# Nanobody variants against an SCP domain-containing protein

The target was an SCP domain-containing protein: MACVLVLAAAGVGRAQYSPQDYLDAHNEARAQVGVGSMEWDDTDRDCQLVHSEGEYGENLCKGPQGTAADAVELWVSENQYYDYNSNSCEEGRECGHYTQVVWRNSVKLGCARVTCNTGDVLITCNYSPPGNYGDERPY

The starting nanobody, numbered sequentially rather than by an antibody scheme: QLQLVESGGGLVQAGGSMRLSCAASRNIGDYSMGWHRQAPGKQRELVAKIIGTYTRYADSVKGRFTISRDNTKNTVYLQMNSLKVEDTAVYYCAAKNLFTFDEYWGQGTQVTVSS

Backbone model:
Amino acid sequence: MACVLVLAAAGVGRAQYSPQDYLDAHNEARAQVGVGSMEWDDTDRDCQLVHSEGEYGENLCKGPQGTAADAVELWVSENQYYDYNSNSCEEGRECGHYTQVVWRNSVKLGCARVTCNTGDVLITCNYSPPGNYGDERPY
Amino acid sequence: QLQLVESGGGLVQAGGSMRLSCAASRNIGDYSMGWHRQAPGKQRELVAKIIGTYTRYADSVKGRFTISRDNTKNTVYLQMNSLKVEDTAVYYCAAKNLFTFDEYWGQGTQVTVSS
């Protein structure tokens, strides 16, 4: 998934797009697998500090319109391809968005929503500490 | 587009059980699937939702209802146990495309719980 991100949505609070909407969606999925809740991290509100591969995990999605819940549901849907016992993903599929959502040691969350020139919406979330290390299980 | 057909509704006594089925016209892996209900004079409300293996329930049905899916049959189920008169409603199967967010609805099936 290749998307360009600007962290503008973190400063615009409305139903369906607020920090709490992103948190609620993540924490509901995390509760399903018994991991602790994340907390919001306002320090990523600066548009220049939205993403660093060396510092944060990242989930991205792009689509015509979407809420915080829609983005998280898309990422979580990868759980149907994920096999916990072997810690592997079905061949030809992507599971890294789901495993990042439920990554036990990721405790801070910052997300942004921006409209692209095409009219599509980009949603990105950053996770600290980053998840998806090596061969570790997310929980 | 995606078509949804509910079955399994009817009359049941309080304390009883009933299973609803929702057959989809194509593969449901790219959809969030769910059940909603609308009682007379009330707004339609979410009952249960399933996304992959993740499930979510309304507080009023937790512990009594179970949503499940069988992707090989393109079917979603709602197992309803310990039914109460308050569960009487038209139950709708719903799907939302995870990528386009387009929503699709079935015709609804009546569930009537008698005391």
């Amino acid at each position: 998934m290749a998307c360009v991100l600007v962290l503008a949505a973190a400063g615009v609070g409305r139903a369906q797009y607020s920090p709490q909407d992103y948190l609620d969606a993540h924490n509901e999925a995390r509760a399903q697998v018994g991991v602790g809740s994340m907390e919001w991290d306002d320090t990523d509100r600066d548009c220049q500090l939205v993403h660093s591969e060396g510092e944060y995990g990242e989930n991205l999605c792009k689509g015509p319109q979407g809420t915080a819940a829609d983005a998280v549901e898309l990422w979580v849907s990868e759980n149907q391809y994920y096999d916990y016992n072997s810690n592997s993903c079905e061949e030809g599929r992507e599971c890294g968005h789901y495993t990042q959502v439920v990554w036990r040691n990721s405790v801070k969350l910052g997300c942004a929503r921006v409209t692209c020139n095409t009219g599509d919406v980009l949603i990105t979330c950053n996770y600290s500490p980053p998840g998806n290390y090596g061969d570790e299980r997310p929980y | 587009q995606l078509q949804l057909v509910e079955s399994g509704g009817g009359l049941v006594q309080a304390g009883g059980s009933m299973r609803l089925s929702c057959a989809a016209s194509r593969n449901i892996g790219d959809y969030s699937m769910g059940w909603h209900r609308q009682a007379p004079g009330k707004q339609r409300e979410l009952v249960a939702k399933i996304i992959g293996t993740y499930t979510r329930y309304a507080d009023s049905v937790k512990g009594r209802f179970t949503i499940s899916r069988d992707n090989t049959k393109n079917t979603v189920y709602l197992q309803m146990n310990s039914l109460k008169v308050e569960d009487t409603a038209v139950y709708y199967c719903a799907a939302k495309n995870l990528f386009t967010f387009d929503e699709y609805w079935g015709q609804g099936t009546q569930v009537t719980v008698s005391s």

All structures and effects on binding described here were computed, not measured.

## Trial 1

The starting design served as the first reference. K96R replaced a CDR3 lysine that formed a salt bridge with target D70. The variant was predicted to bind about as well as the reference, and lysine stayed. Arginine made the same bridge, suggesting that either positive side chain could serve.

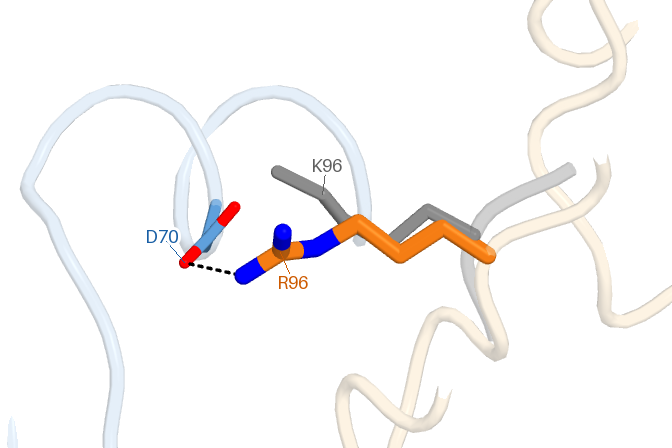
K96R beside target D70, with the old side chain in gray, the new one in orange and the target in blue. These views use one predicted model apiece and draw its polar contacts as dashes; the discussion ignores those that don't recur across predictions.

## Trial 2

In S32Y/G52N/K96L/L98F, binder S32 had grazed target E73, and G52 had grazed S77, N79 and Q80. K96 had paired with target D70, while L98 lay against E73 and L74. The combination was computed to be unfavorable for binding and was dropped. It could not be placed reliably, so crowding and the removed charge are only possible explanations.

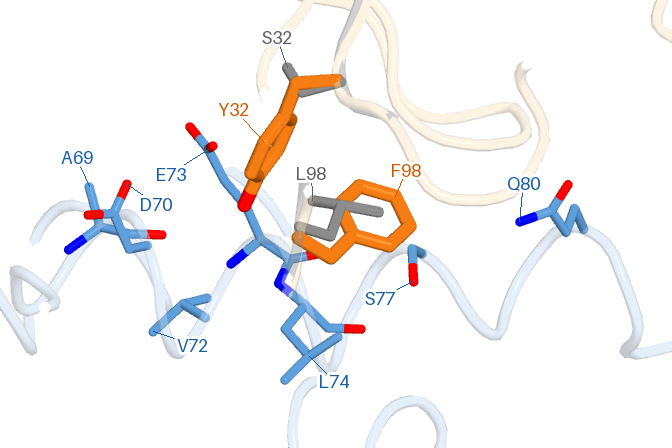
L98F and S32Y laid onto the reference pose, near target D70, E73, L74 and S77.

## Trial 3

I51L/L98I exchanged isomers at binder I51, which rested on target E73 and S77, and at L98, on E73 and L74. The predicted binding outlook was negative, and the reference stood. No dependable pose emerged. Since size and hydrophobicity were conserved, branching probably mattered at one or both positions.

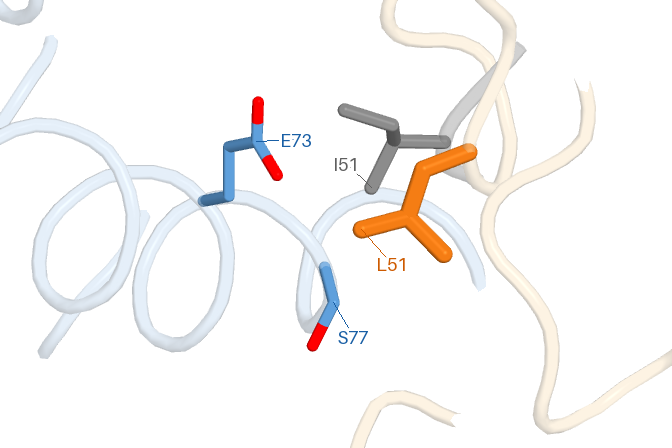
I51L with target E73 and S77.

## Trial 4

Y54M replaced a CDR2 tyrosine that hydrogen-bonded to target E28 and lay against E28, A29, Q32 and V76. According to the prediction, the variant bound better, and it became the reference. Methionine kept that packing without the hydrogen bond, while binder T53 gained packing against target N79 and binder R56 a salt bridge to E73. A flexible side chain may have fitted these helical residues more comfortably than a rigid ring.

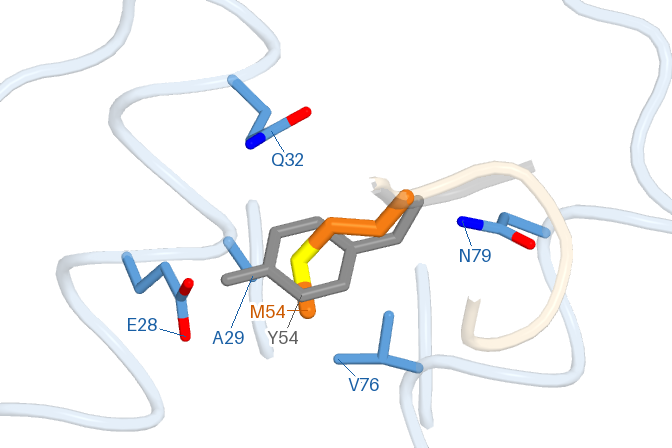
Y54M among target E28, A29, Q32 and V76.

## Trial 5

L98M changed the CDR3 leucine lying against target E73 and L74. The substitution was modelled as unfavorable for binding, so leucine remained. Methionine kept L74 and reached S77 but left E73, which suggests that covering the glutamate was the more useful contact.

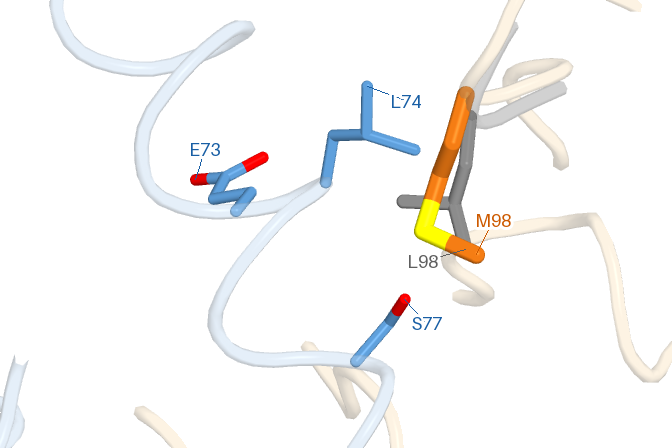
L98M with target E73, L74 and S77.

## Trial 6

S32K/F99V altered a CDR1 serine that only brushed target E73 and a CDR3 phenylalanine that rested on L74. The computed outlook for binding was positive, and both substitutions entered the reference.

Binder K32 now joined K49 in bridging to target E73, while V99 made only glancing contact with G63, P64 and L74. The bridges from binder R56 to E73 and K96 to D70 disappeared. The new charge pair and the smaller side chain could each have helped; this trial did not separate them.

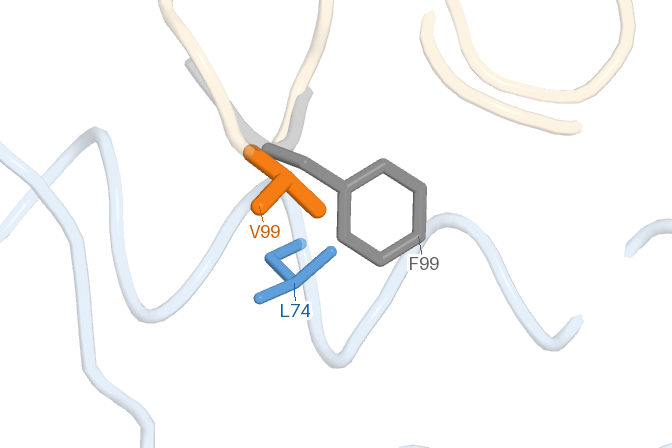
F99V beside target L74.

## Trial 7

V99F/F101L changed the binder's lightly engaged V99 together with F101, which lay across target P64, Q65, G66 and D70. Predicted binding was essentially unchanged, and the reference was retained. F99 regained target L74, whereas L101 packed only against D70. Binder K96 recovered its bridge to D70, and K32 settled against E73. Gains and losses may have cancelled.

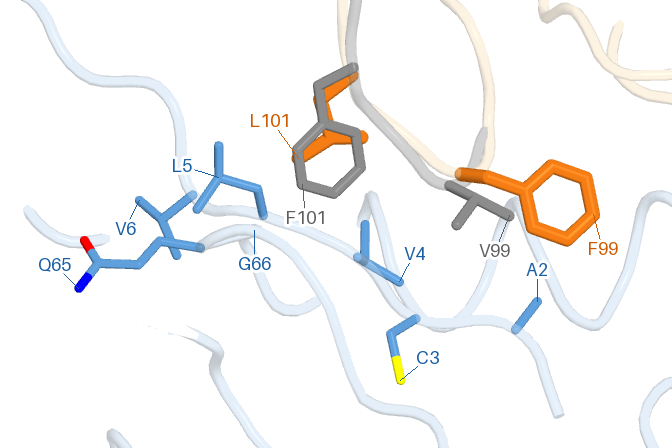
F101L and V99F with target Q65, G66 and the stretch from A2 to V6.

## Trial 8

T53S/V99Y/T100R/F101Y involved binder T53, which hydrogen-bonded to target N79 and lay against N79 and Q80. Binder V99 and T100 had skimmed the target loop around P64, where F101 packed. The set was predicted to be strongly unfavorable for binding and was discarded. Without a trustworthy pose, the loss could not be traced to any one substitution.

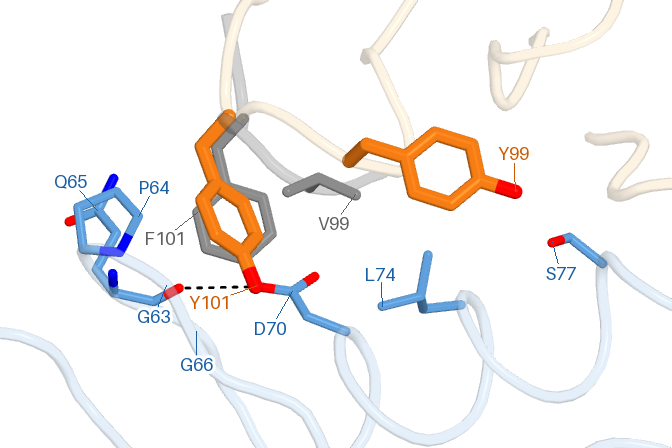
F101Y and V99Y with target G63 to G66, D70 and L74.

## Trial 9

V99F alone replaced the binder valine that grazed target G63, P64 and L74. The modelled binding outlook was negative, so valine stayed. Phenylalanine packed against L74, and binder K32 and K96 gained the same contacts as in trial 7, none of which explains the decline. The comparison did suggest that valine had contributed in trial 6, and that F101L had offset the cost of F99 in trial 7.

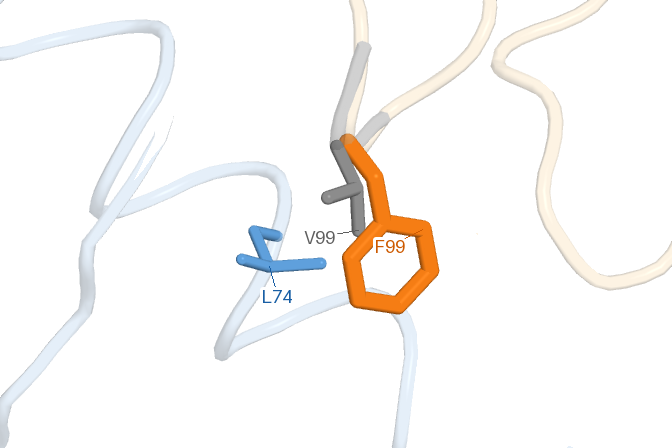
V99F beside target L74.

## Trial 10

In G29Y/D30F/T53N/L98F, binder G29 had made a backbone hydrogen bond to target Q80, and D30 had brushed Y81. T53 had bonded to target N79, and L98 had covered E73 and L74. The variant was predicted to bind far worse and was not kept. Its placement was uncertain; added aromatic bulk or disturbed bonding to N79 could have been responsible.

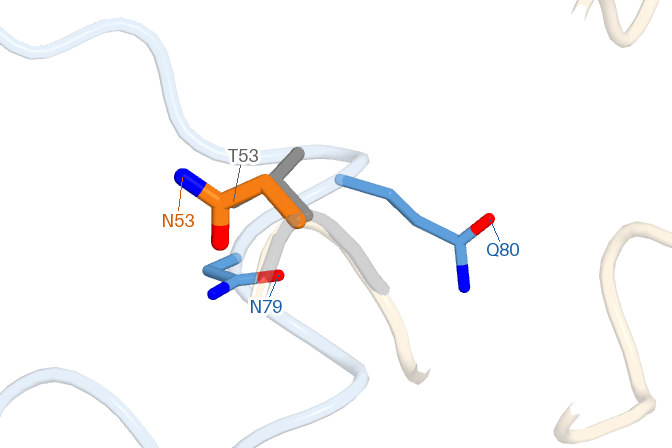
T53N superimposed on the reference pose, with target N79 and Q80.

## Trial 11

G29L/I51V/M54L/N97F changed binder G29, bonded to target Q80; I51, against E73 and S77; M54, against A29, Q32 and V76; and N97, which had no persistent partner. Together they were computed to be very unfavorable for binding, leaving the reference in place. The model gave no reliable arrangement, so poorer CDR2 packing is only a conjecture.

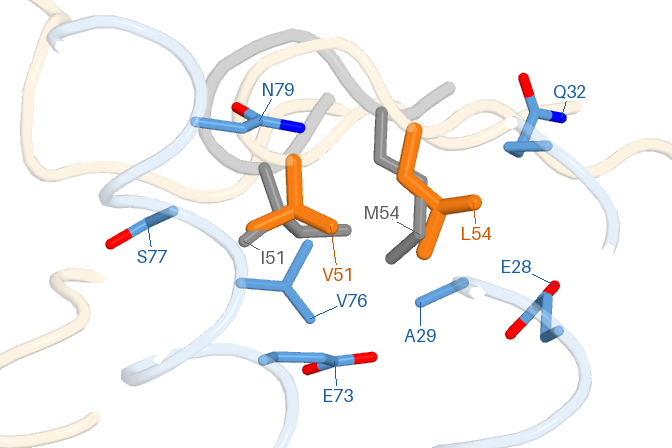
M54L and I51V with target A29, Q32, E73, V76 and S77.

## Trial 12

K32H replaced the binder lysine that bridged to target E73. The predicted binding outlook was strongly negative, and lysine was retained. Histidine offered E73 a hydrogen bond instead, while binder L98 lost its packing against E73 and F101 against P64. Renewed contacts from binder M54 to E28 and K96 to D70 did not compensate. Histidine is shorter and mostly neutral, so this acidic site probably favored lysine's charge and reach.

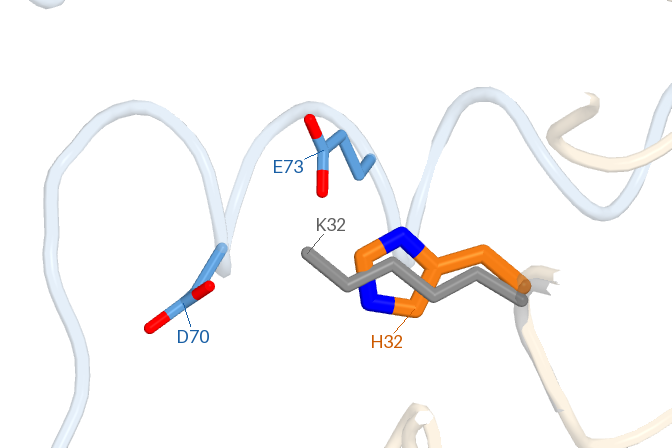
K32H with target D70 and E73.

## Trial 13

M54Y put tyrosine back where the binder's methionine touched target A29, Q32 and V76. By the prediction, this variant bound worse than the reference, and methionine stayed. Tyrosine again hydrogen-bonded to E28 but lost A29, and binder F101 left P64, although K32 and R56 gained some packing. As in trial 4, fit seemed to matter more here than the hydrogen bond.

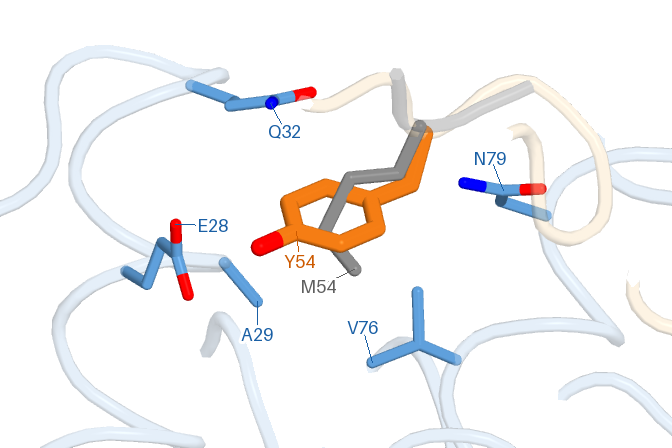
M54Y among target E28, A29, Q32 and V76.

## Trial 14

G29L/L98F/V99Y/F101L changed binder G29, bonded through the backbone to target Q80, and much of CDR3: L98 on target E73 and L74, V99 loosely near L74, and F101 across P64 to G66 and D70. The combination was predicted to favor binding and became the reference.

L29 preserved the bond to Q80, F98 spanned E73, L74 and S77, Y99 rested on L74, and L101 kept P64 and D70. Binder K96 regained its salt bridge and K32 and R56 added packing, while framework N71 lost its hydrogen bond to target Q80. Broader coverage of the helix may have helped, but no substitution could be credited individually. Each had appeared earlier in a discarded combination.

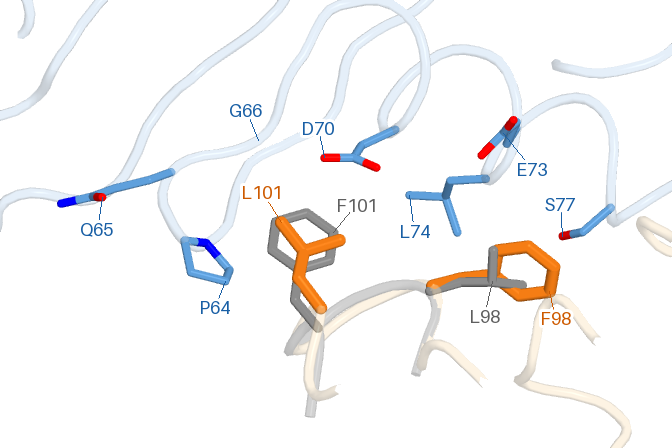
F101L and L98F with target P64, D70, E73, L74 and S77.

## Trial 15

G52Y/K96S replaced the binder glycine skimming target S77, N79 and Q80, and the lysine paired with D70. The computed binding outlook was sharply negative, and neither change was kept.

Y52 lay against N79 and Q80, but binder T53 lost its backbone hydrogen bond to N79, and S96 made no lasting contact. Binder K32 picked up a bridge to D70 while losing its packing against E73, and M54 reached target Y98. Crowding in CDR2, removal of the lysine, or both could account for the loss.

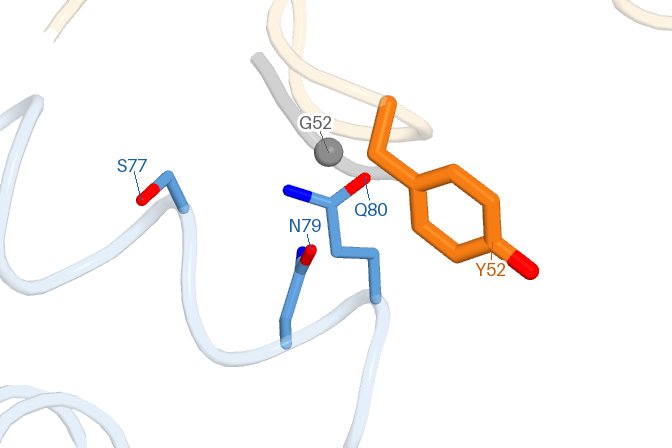
G52Y with target S77, N79 and Q80.

## Trial 16

In D30L/K32R/I51L/M54L, binder D30 had grazed target Y81, and K32 had bridged to E73. I51 had covered target E73, V76 and S77, and M54 had covered E28, A29, Q32 and V76. The variant was predicted to bind much worse and was set aside.

The pose moved. R32 kept the bridge and L51 kept its packing, even adding a backbone hydrogen bond to N79. However, R32 no longer packed against E73, L54 lost E28 and V76, and L30 had no steady partner. Even conservative changes may together have spoiled the fit.

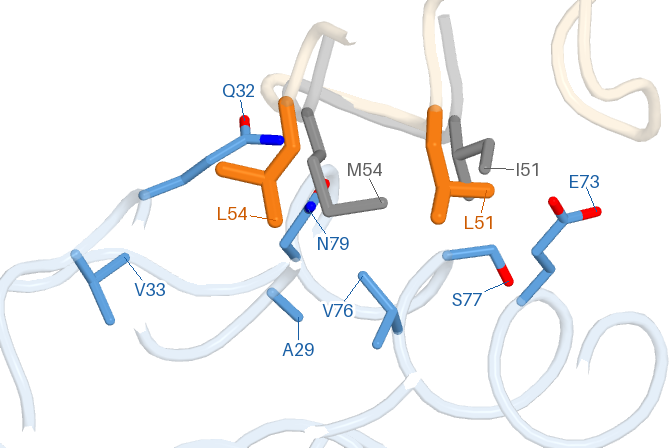
M54L and I51L with target A29, Q32, E73, V76, S77 and N79.

## Trial 17

L101N replaced the CDR3 leucine resting against target P64 and D70. It was modelled as unfavorable for binding, so leucine remained. Asparagine traded that packing for hydrogen bonding to the backbone of P64 and Q65, which probably did not repay the lost nonpolar contact and the cost of desolvating an amide.

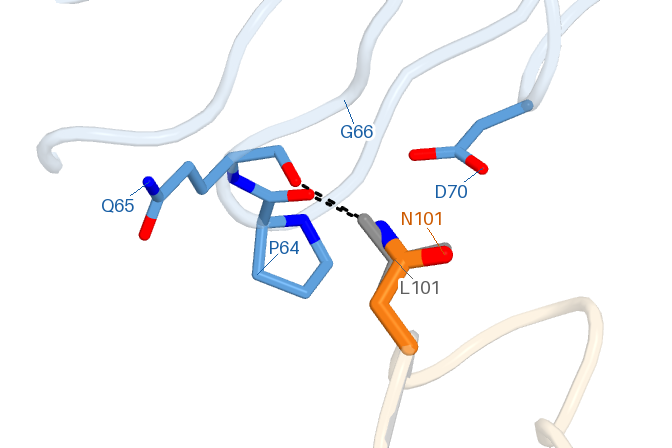
L101N with target P64, Q65, G66 and D70.

## Trial 18

F98T removed the binder ring that spanned target E73, L74 and S77. The predicted outlook for binding was strongly negative, and phenylalanine stayed. Threonine touched only L74, and a new contact between binder M54 and target Y98 did not make up the difference. As with methionine in trial 5, leaving E73 uncovered seemed costly.

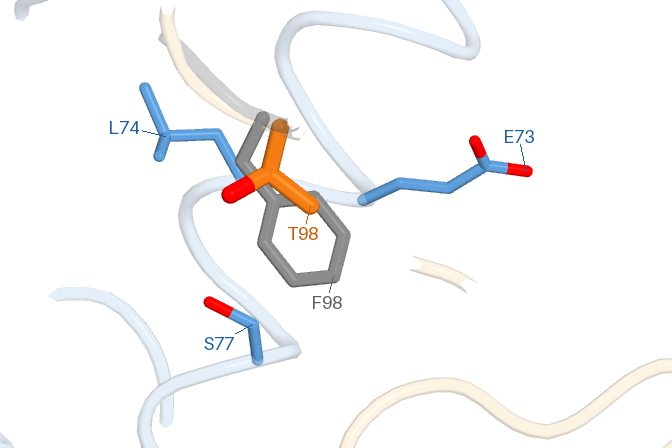
F98T with target E73, L74 and S77.

## What the predictions favor

The best design came from trial 14 and was predicted to bind far better than the start, with a confidently modelled interface. It carried G29L/S32K/Y54M/L98F/F99Y/F101L: QLQLVESGGGLVQAGGSMRLSCAASRNILDYKMGWHRQAPGKQRELVAKIIGTMTRYADSVKGRFTISRDNTKNTVYLQMNSLKVEDTAVYYCAAKNFYTLDEYWGQGTQVTVSS

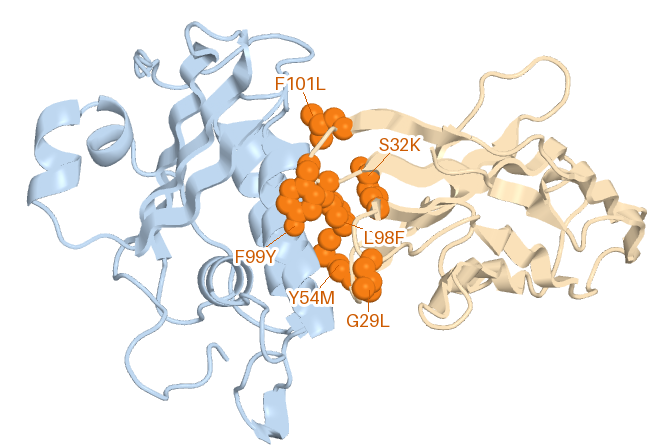
The final complex, with the target in pale blue, the binder in pale orange and side chains that differ from the start as orange spheres.

The predictions favored positive side chains facing the target's acidic helical residues: binder K32 and K49 at E73, K96 at D70, and R56 at E28. Arginine served equally at binder position 96, whereas histidine at 32 did poorly.

Around those charges, they favored closely fitted nonpolar side chains. Binder I51 and a large residue such as F98 covered the helix from target E73 to S77, flexible M54 lay among E28, A29, Q32 and V76, and L101 met P64 and D70. Binder position 99 was less clear, since valine beat phenylalanine but tyrosine appeared in the best combination. Hydrogen bonds involving the backbone tied binder L29, T53 and T55 to target Q80, N79 and Q32, respectively.

The changes to avoid in the binder were tyrosine at 54, methionine or a small polar residue at 98, and asparagine at 101. Enlarging G52, replacing I51 or T53, putting leucine at 54 and removing the charge at 96 also accompanied predicted losses, though only in combinations.